# An antibody Fv against CutA: substitutions at the interface

A tryptophan, set on a strand near a phenylalanine and several glutamates, is the most distinctive residue of this site on the divalent-cation tolerance protein CutA from a candidate division WOR-3 bacterium. The binder is an antibody Fv. All structures and effects on binding described here are computed, and none comes from an experiment.

Target: MEENIILIICTFPDKDSALKVSKFLIQNKLAACVNIFPCESFFYWENKLSEEKEYIAFIKTREKLFEKVKKEIEKIHPYSIPEIISFKISNVNEKYFEWVLRETKEVNI

Starting Fv: VH: QVQLVESGGGLVKPGGSLRLSCAASGFTFSNYYMSWVRQAPGKGLEWVGRIKNKTDGYTTDYAAPVKGRFTFSRDDSKNTLYLQMSSLKTEDTALYYCTTTEYGFKKIKGALQYWGQGTLVTVSS VL: DIQMTQSPSSLSASVGDRVTITCRASQSIVIAVNWYQQKPGKAPKFLIYAAASLQGGVPSRFRGSGSGTDFTLTISSLQPEDFATYYCQQYLSSTLTFGQGTKVEIK

Folding the sequences together gives this model.
């Protein structure tokens, strides 16, 4: 396949920000689908263990859209340093793959 | 305890210059973005600008009315923010606040959480 | 620069009233707006980030809403300590801007 799709993971401090940013991505065809779940986050910051209740978004889109999605999220995201990471989707059923491509912007050469 | 203390305000004539300082304590100053906000007597808040931290190259952004006339600098070894004002106008008369917020992983951006008491700058003939 | 226009400039209200303040951005900022409260002689207090998220310690009677260009701050039942000036502020641009403020006065 010449086109790849990815799962982008991004976390948010609350459900409202997760929902609004996800809707923005869908409405602008920067993502085909977003799943949102509550999560708990643990990490060290300034030598203290942080424990945060957050919302995690699973964003499905084209690999070629990653940089655009990242830039748009960074502009509006509540965090100064947000988590925005991606995984390549190794296997996908053909009809879902085609649907993701139809619902997202093409990246021109 | 986060503290920000502004100083250097005073009376100055139009066209004059003045240097404000903001002494910071209670946080790791070198990691924080620092901002100035001003408020003319009886008026609203006006963002003046921001200087970023060392990691982000100490870059600055200024509000349009002050661009080219005001210069931010910082001395991380002294935990001090500076505002050099030049070509002052009567419209620059205001209480000048030093402000900052937590910077870092999962910290809320764009918010001005910690404020000093302000230092008054009066520009008049 | 992104201009933030608040409405009304001032209002008079009684304790217990529902108060609504609006803020309009000159272009879409999606959710990139914060709200502040300022009492006379004091520095502003941060209330709401990202259009609708309450800062810790802020009473639940405060509610932020909106996305795109139109945002509101609502106080569901005004308390004596809520008589203050309220500001919206956008953070989409590297040049931050405040609205002109809305003064809430006792009737």
């Amino acid at each position: 396949m010449e086109e790849n799709i990815i799962l982008i993971i991004c976390t948010f401090p609350d459900k409202d920000s997760a929902l609004k940013v996800s809707k923005f991505l869908i409405q602008n065809k920067l993502a085909a689908c977003v799943n949102i779940f509550p999560c708990e986050s643990f990490f060290y910051w300034e030598n203290k263990l942080s424990e945060e209740k957050e919302y995690i978004a699973f964003i499905k889109t084209r690999e070629k859209l990653f940089e655009k999605v990242k830039k748009e999220i960074e502009k509006i995201h509540p965090y100064s340093i947000p988590e925005i990471i991606s995984f390549k989707i190794s296997n996908v059923n053909e009809k879902y793959f085609e649907w993701v491509l139809r619902e997202t912007k093409e990246v021109n050469i | 305890q986060v503290q920000l203390v502004e100083s250097g305000g005073g009376l100055v004539k139009p066209g004059g210059s003045l240097r404000l300082s903001c002494a910071a304590s209670g946080f790791t100053f070198s990691n924080y973005y620092m901002s100035w906000v001003r408020q003319a007597p009886g008026k609203g808040l006006e963002w003046v600008g921001r200087i970023k931290n060392k990691t982000d190259g100490y870059t600055t952004d200024y509000a349009a009315p002050v661009k080219g006339r005001f210069t931010f600098s910082r001395d991380d070894s002294k935990n001090t923010l500076y505002l050099q004002m030049s070509s002052l106008k009567t419209e620059d008369t205001a209480l000048y606040y030093c402000t900052t917020t937590e910077y870092g992983f999962k910290k809320i951006k764009g918010a001005l959480q910690y404020w000093g008491q302000g230092t008054l700058v009066t520009v008049s003939s | 620069d992104i201009q933030m226009t608040q409405s009304p400039s001032s209002l008079s209200a009684s304790v217990g009233d529902r108060v609504t303040i609006t803020c309009r951005a000159s272009q879409s900022i999606v959710i990139a707006v914060n709200w502040y409260q300022q009492k006379p002689g004091k520095a502003p207090k941060f209330l709401i980030y990202a259009a609708a998220s309450l800062q810790g310690g802020v009473p639940s009677r405060f509610r932020g809403s909106g996305s795109g260009t139109d945002f509101t701050l609502t106080i569901s039942s005004l308390q004596p300590e809520d008589f203050a000036t309220y500001y919206c502020q956008q953070y989409l641009s590297s040049t931050l801007t405040f609205g002109q403020g809305t003064k809430v006065e006792i009737k």

Numbering is sequential along each chain and follows no antibody convention. At the start, CDR-H3 lies against target F43, W45, E54 and the P78–I81 loop, while the light chain meets helical residues including K20, F24, K75 and I76. Each design is compared with the parent sequence, meaning the best one up to that point.

## Heavy-chain Y103D/F105P and light-chain L92Y

With heavy-chain Y103D/F105P and light-chain L92Y, predicted binding is greatly improved. In CDR-H3, Y103 packs against target S80 and I81, whereas D103 hydrogen-bonds to S80. P105 keeps the phenylalanine's contact with target F43 and W45 but gives up I81. In CDR-L3, Y92 extends the leucine's contact with target K75 to I76.

Heavy-chain N31 and E102 also engage target W45, while heavy-chain G104 and K106 lose hydrogen bonds. Proline rings suit aromatic faces, and this one may stiffen the loop, but no single substitution can be credited. All three enter the parent sequence.

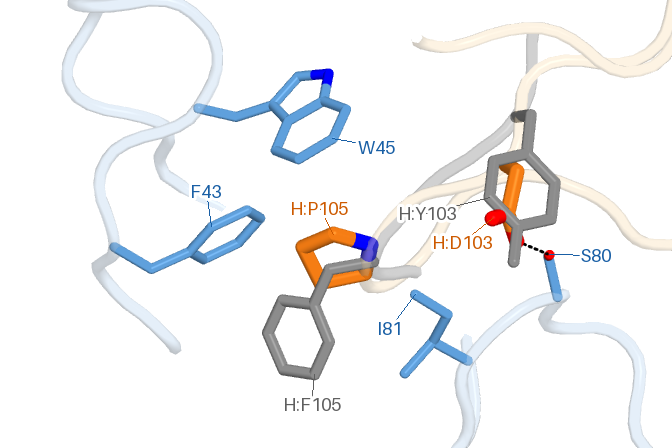
Heavy-chain F105P and Y103D beside target F43, W45, S80 and I81, with old side chains gray, new ones orange and target residues blue. In every panel, a dashed line is a polar contact in that particular model; the discussion ignores those that don't recur across predictions.

## Heavy-chain N31S/G104L and light-chain A52I

Combining heavy-chain N31S/G104L with light-chain A52I gives a design that ranks far lower. In CDR-H1, N31 rests on target W45 and hydrogen-bonds to E46, but the shorter serine holds no lasting contact. L104 only grazes the target, as the glycine does, and I52 in CDR-L2 gains packing on target D16. Heavy-chain P105 shifts from target F43 and W45 to I81, and heavy-chain E102 loses its bond to W45. Withdrawal from the aromatic pair is a plausible cause, and the substitutions are dropped.

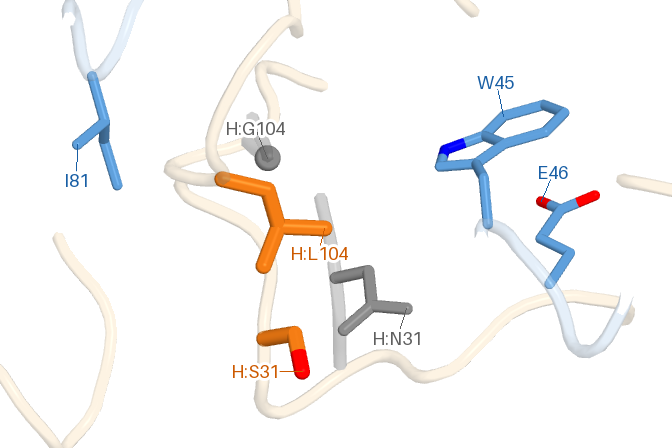
Heavy-chain G104L and N31S with target W45, E46 and I81.

## Heavy-chain E102Q/P105F and light-chain I31L

Computed binding goes down sharply with heavy-chain E102Q/P105F and light-chain I31L. Q102 replaces an unfavorable like-charge approach to target E46 with a hydrogen bond, but loses the bond to W45. F105 still touches target F43 and W45, while heavy-chain N31 leaves W45. In CDR-L1, L31 trades target V21 for I76. The hydrogen bonds that heavy-chain G104 and K106 make at the start return, so recovering them appears insufficient. The parent sequence stands.

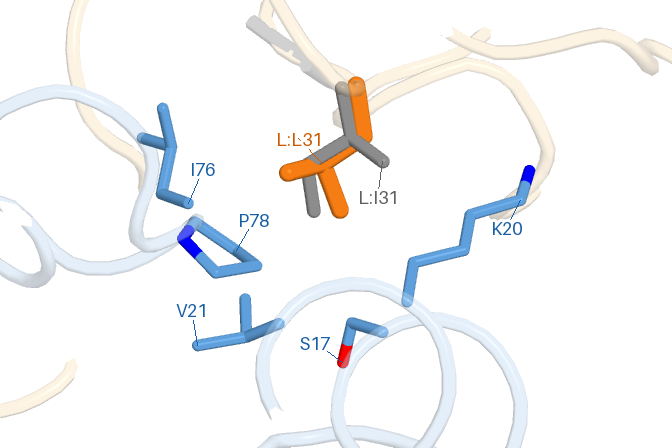
Light-chain I31L with target S17, K20, V21, I76 and P78.

## Light-chain A50W

Light-chain A50W, in CDR-L2, is predicted to destabilize the complex. The alanine sits against target P78, whereas the tryptophan lies on K20, and neighboring light-chain Y49 loses P78 as well. The indole is probably too large for the space beside that proline. Alanine is retained.

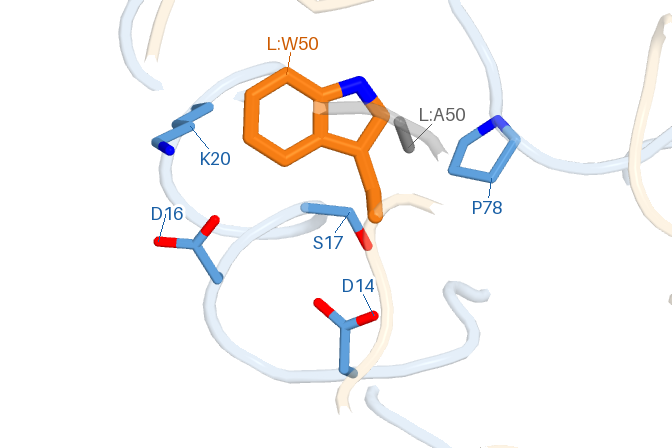
Light-chain A50W with target D14, D16, S17, K20 and P78.

## Heavy-chain G104S/K107S and light-chain Y92T

The modelled interaction gets much weaker with heavy-chain G104S/K107S and light-chain Y92T. S104 gains packing on target W45, while S107 gives up the lysine's contact there and adds hydrogen bonds to S80. T92 hardly reaches target K75 and leaves I76. Heavy-chain D103, P105 and K109 lose contacts with target S80, F43 and Y79, respectively. The new polar contacts seem a poor exchange for this scattered loss, and nothing is carried forward.

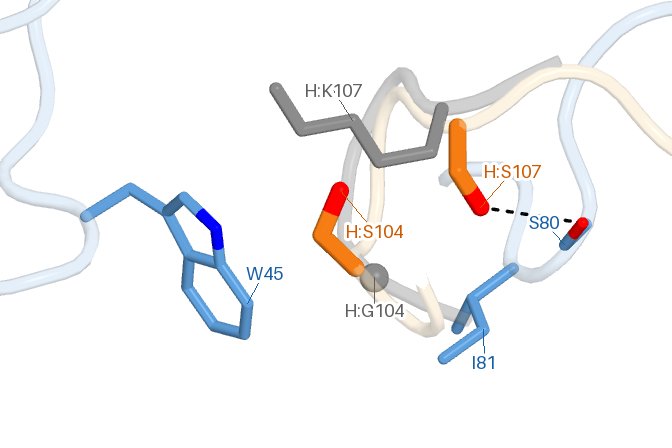
Heavy-chain K107S and G104S with target W45, S80 and I81.

## Heavy-chain I108P

The design with heavy-chain I108P ranks higher. Both residues only brush target P78 and S80, so direct contact does not explain the result. Elsewhere, light-chain I31, Y49 and S67 gain packing on target P78, P13 and K20, respectively, while heavy-chain K107 leaves W45. Proline restricts the backbone and may hold CDR-H3 in a shape that lets the light chain settle closer. P108 joins the parent sequence.

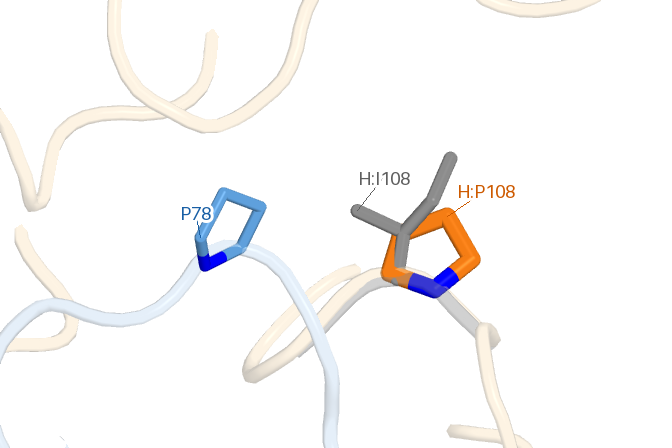
Heavy-chain I108P beside target P78.

## Light-chain A32L

Predicted binding is reduced by light-chain A32L in CDR-L1. The leucine packs on target I76, which the alanine only skims. However, light-chain I31 loses target V21 and P78, and light-chain Y91 loses its hydrogen bond to the I76 backbone. The added bulk probably displaces these neighbors, at a cost that new polar contacts from heavy-chain K106 and K109 do not repay. Alanine stays.

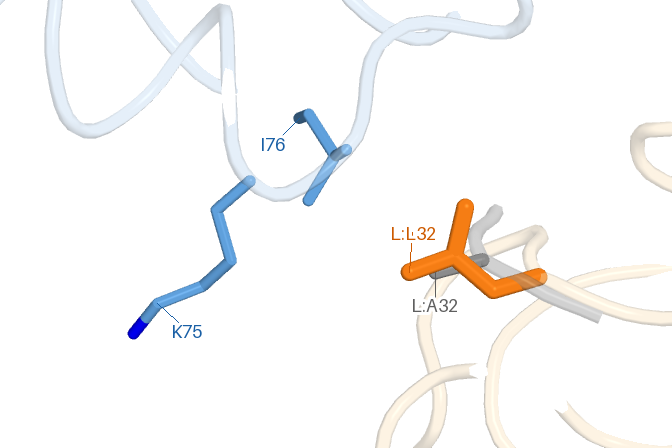
Light-chain A32L with target K75 and I76.

## Light-chain Y49W

The framework substitution light-chain Y49W leaves predicted binding essentially unchanged. Tryptophan keeps the tyrosine's packing on target P13 and P78 and also reaches Y79. Either aromatic ring seems adequate to cover the prolines, so the parent sequence keeps tyrosine.

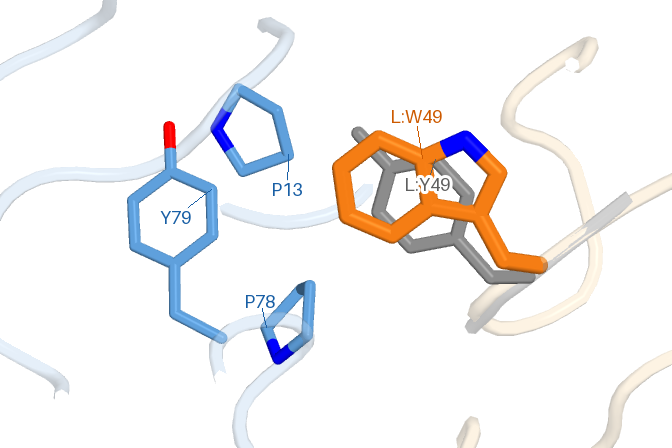
Light-chain Y49W with target P13, P78 and Y79.

## Heavy-chain Y32R/G104R and light-chain Y91M

Together, heavy-chain Y32R/G104R and light-chain Y91M are predicted to destabilize the complex severely. R32 in CDR-H1 loses the tyrosine's faint contact with target E46. R104 forms a salt bridge to E46 and packs on W45, but heavy-chain N31 lets go of both and heavy-chain E102 loses its W45 bond. In CDR-L3, methionine lacks the hydroxyl of Y91, and hydrogen bonds to the target I76 and H77 backbone disappear along with packing on I76. Losses on either chain could be responsible, and the design is set aside.

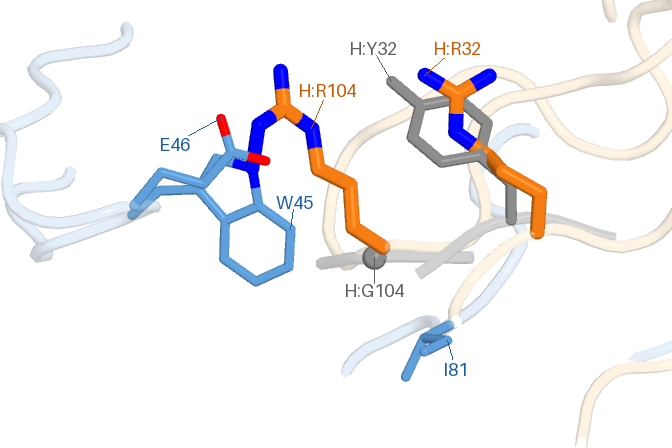
Heavy-chain G104R and Y32R with target W45, E46 and I81.

## Heavy-chain K106R

With heavy-chain K106R, the design ranks about level with the parent sequence. Both residues lie against target F43 and Y79 and form a salt bridge with E54. A long side chain with a positive tip appears to be the relevant feature, and lysine is kept.

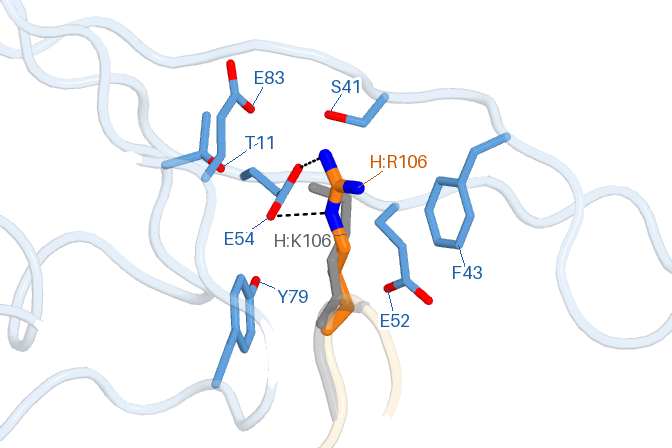
Heavy-chain K106R with target T11, S41, F43, E52, E54, Y79 and E83.

## Heavy-chain N31D/P108H and light-chain Y92D

Heavy-chain N31D/P108H with light-chain Y92D ranks far lower. The complex cannot be modelled reliably, so the new contacts are unknown. D31 might be repelled by target E46, H108 removes the proline's constraint, and D92 replaces a ring that covers target K75 and I76. These explanations remain conjecture, and none of the substitutions is kept.

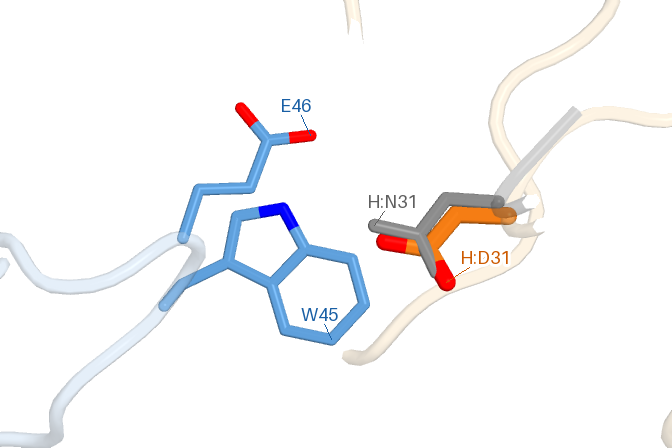
Heavy-chain N31D with target W45 and E46.

## Heavy-chain G104N and light-chain A52I/Y92F

For heavy-chain G104N with light-chain A52I/Y92F, computed binding goes down steeply. F92 preserves packing on target K75 and I76, and I52 again meets D16. N104 packs on target W45 and bonds through its backbone to S80, but heavy-chain N31 loses W45 and E46, and heavy-chain E102 loses W45. A side chain at heavy-chain 104 may disturb a loop shape that glycine allows, although no design tests this alone. The parent sequence is unaltered.

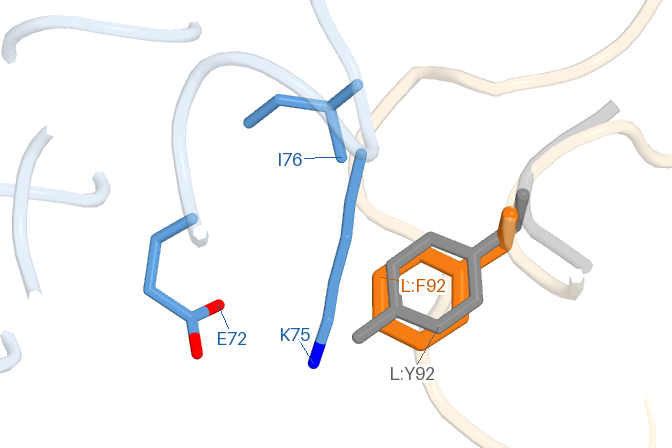
Light-chain Y92F with target E72, K75 and I76.

## Heavy-chain K107R

The modelled interaction is about as strong with heavy-chain K107R as without it. Arginine keeps the backbone hydrogen bond to target S80 and adds a salt bridge to E52. That pairing may gain little over contact with water, and lysine remains.

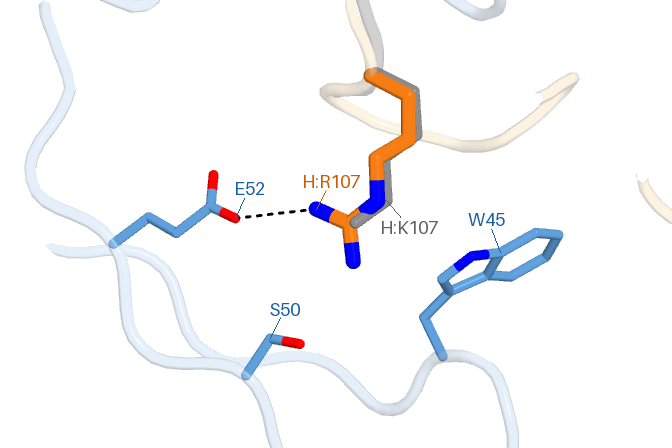
Heavy-chain K107R with target W45, S50 and E52.

## Light-chain A51D

Light-chain A51D, in CDR-L2, makes the modelled interaction weaker. The alanine scarcely meets target K20, while aspartate packs against it and forms a salt bridge. The carboxylate also comes close to target D14, and repulsion plus the cost of shedding water probably outweighs the gain. The substitution is not adopted.

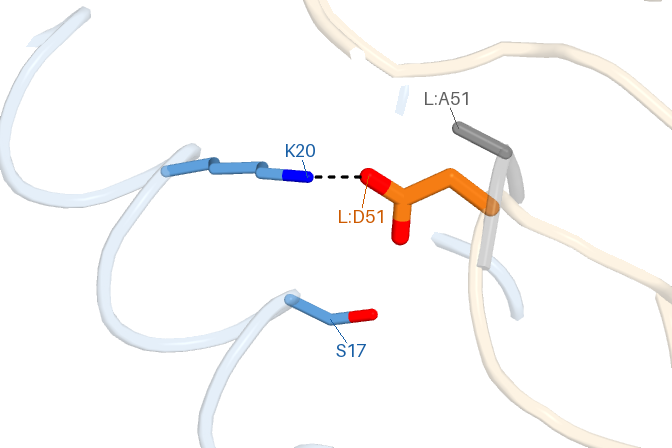
Light-chain A51D with target S17 and K20.

## The resulting sequence

The best design carries heavy-chain Y103D/F105P/I108P and light-chain L92Y. It ranks far higher than the starting Fv, and its interface is predicted with confidence.

Final Fv: VH: QVQLVESGGGLVKPGGSLRLSCAASGFTFSNYYMSWVRQAPGKGLEWVGRIKNKTDGYTTDYAAPVKGRFTFSRDDSKNTLYLQMSSLKTEDTALYYCTTTEDGPKKPKGALQYWGQGTLVTVSS VL: DIQMTQSPSSLSASVGDRVTITCRASQSIVIAVNWYQQKPGKAPKFLIYAAASLQGGVPSRFRGSGSGTDFTLTISSLQPEDFATYYCQQYYSSTLTFGQGTKVEIK

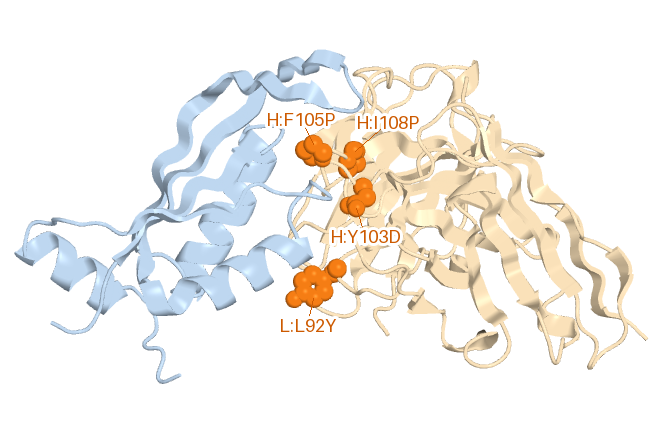
The whole final complex, with the target pale blue, the binder pale orange and side chains that differ from the start as orange spheres.

## What the target wants

Around target F43 and W45, the predictions favor heavy-chain P105, with N31 and E102 engaging the tryptophan, though these come as a set. Heavy-chain 106 suits lysine or arginine reaching target E54. Along the target P78–I81 loop, heavy-chain D103 and the backbones of K107 and K109 supply hydrogen bonds, and proline is favored at heavy-chain 108, probably for its shape.

On the light chain, the predictions favor hydrophobic V30 and I31 against the target helices, an aromatic ring at 49 over target P13 and P78, and tyrosines at 91 and 92 beside target K75–H77.

They disfavor bulk at light-chain 32 and 50 and a negative charge at light-chain 51. Heavy-chain G104 is best left alone, since every design replacing it ranks far lower, albeit with other substitutions present. A new salt bridge is no assurance of better predicted binding, so check what each added contact displaces.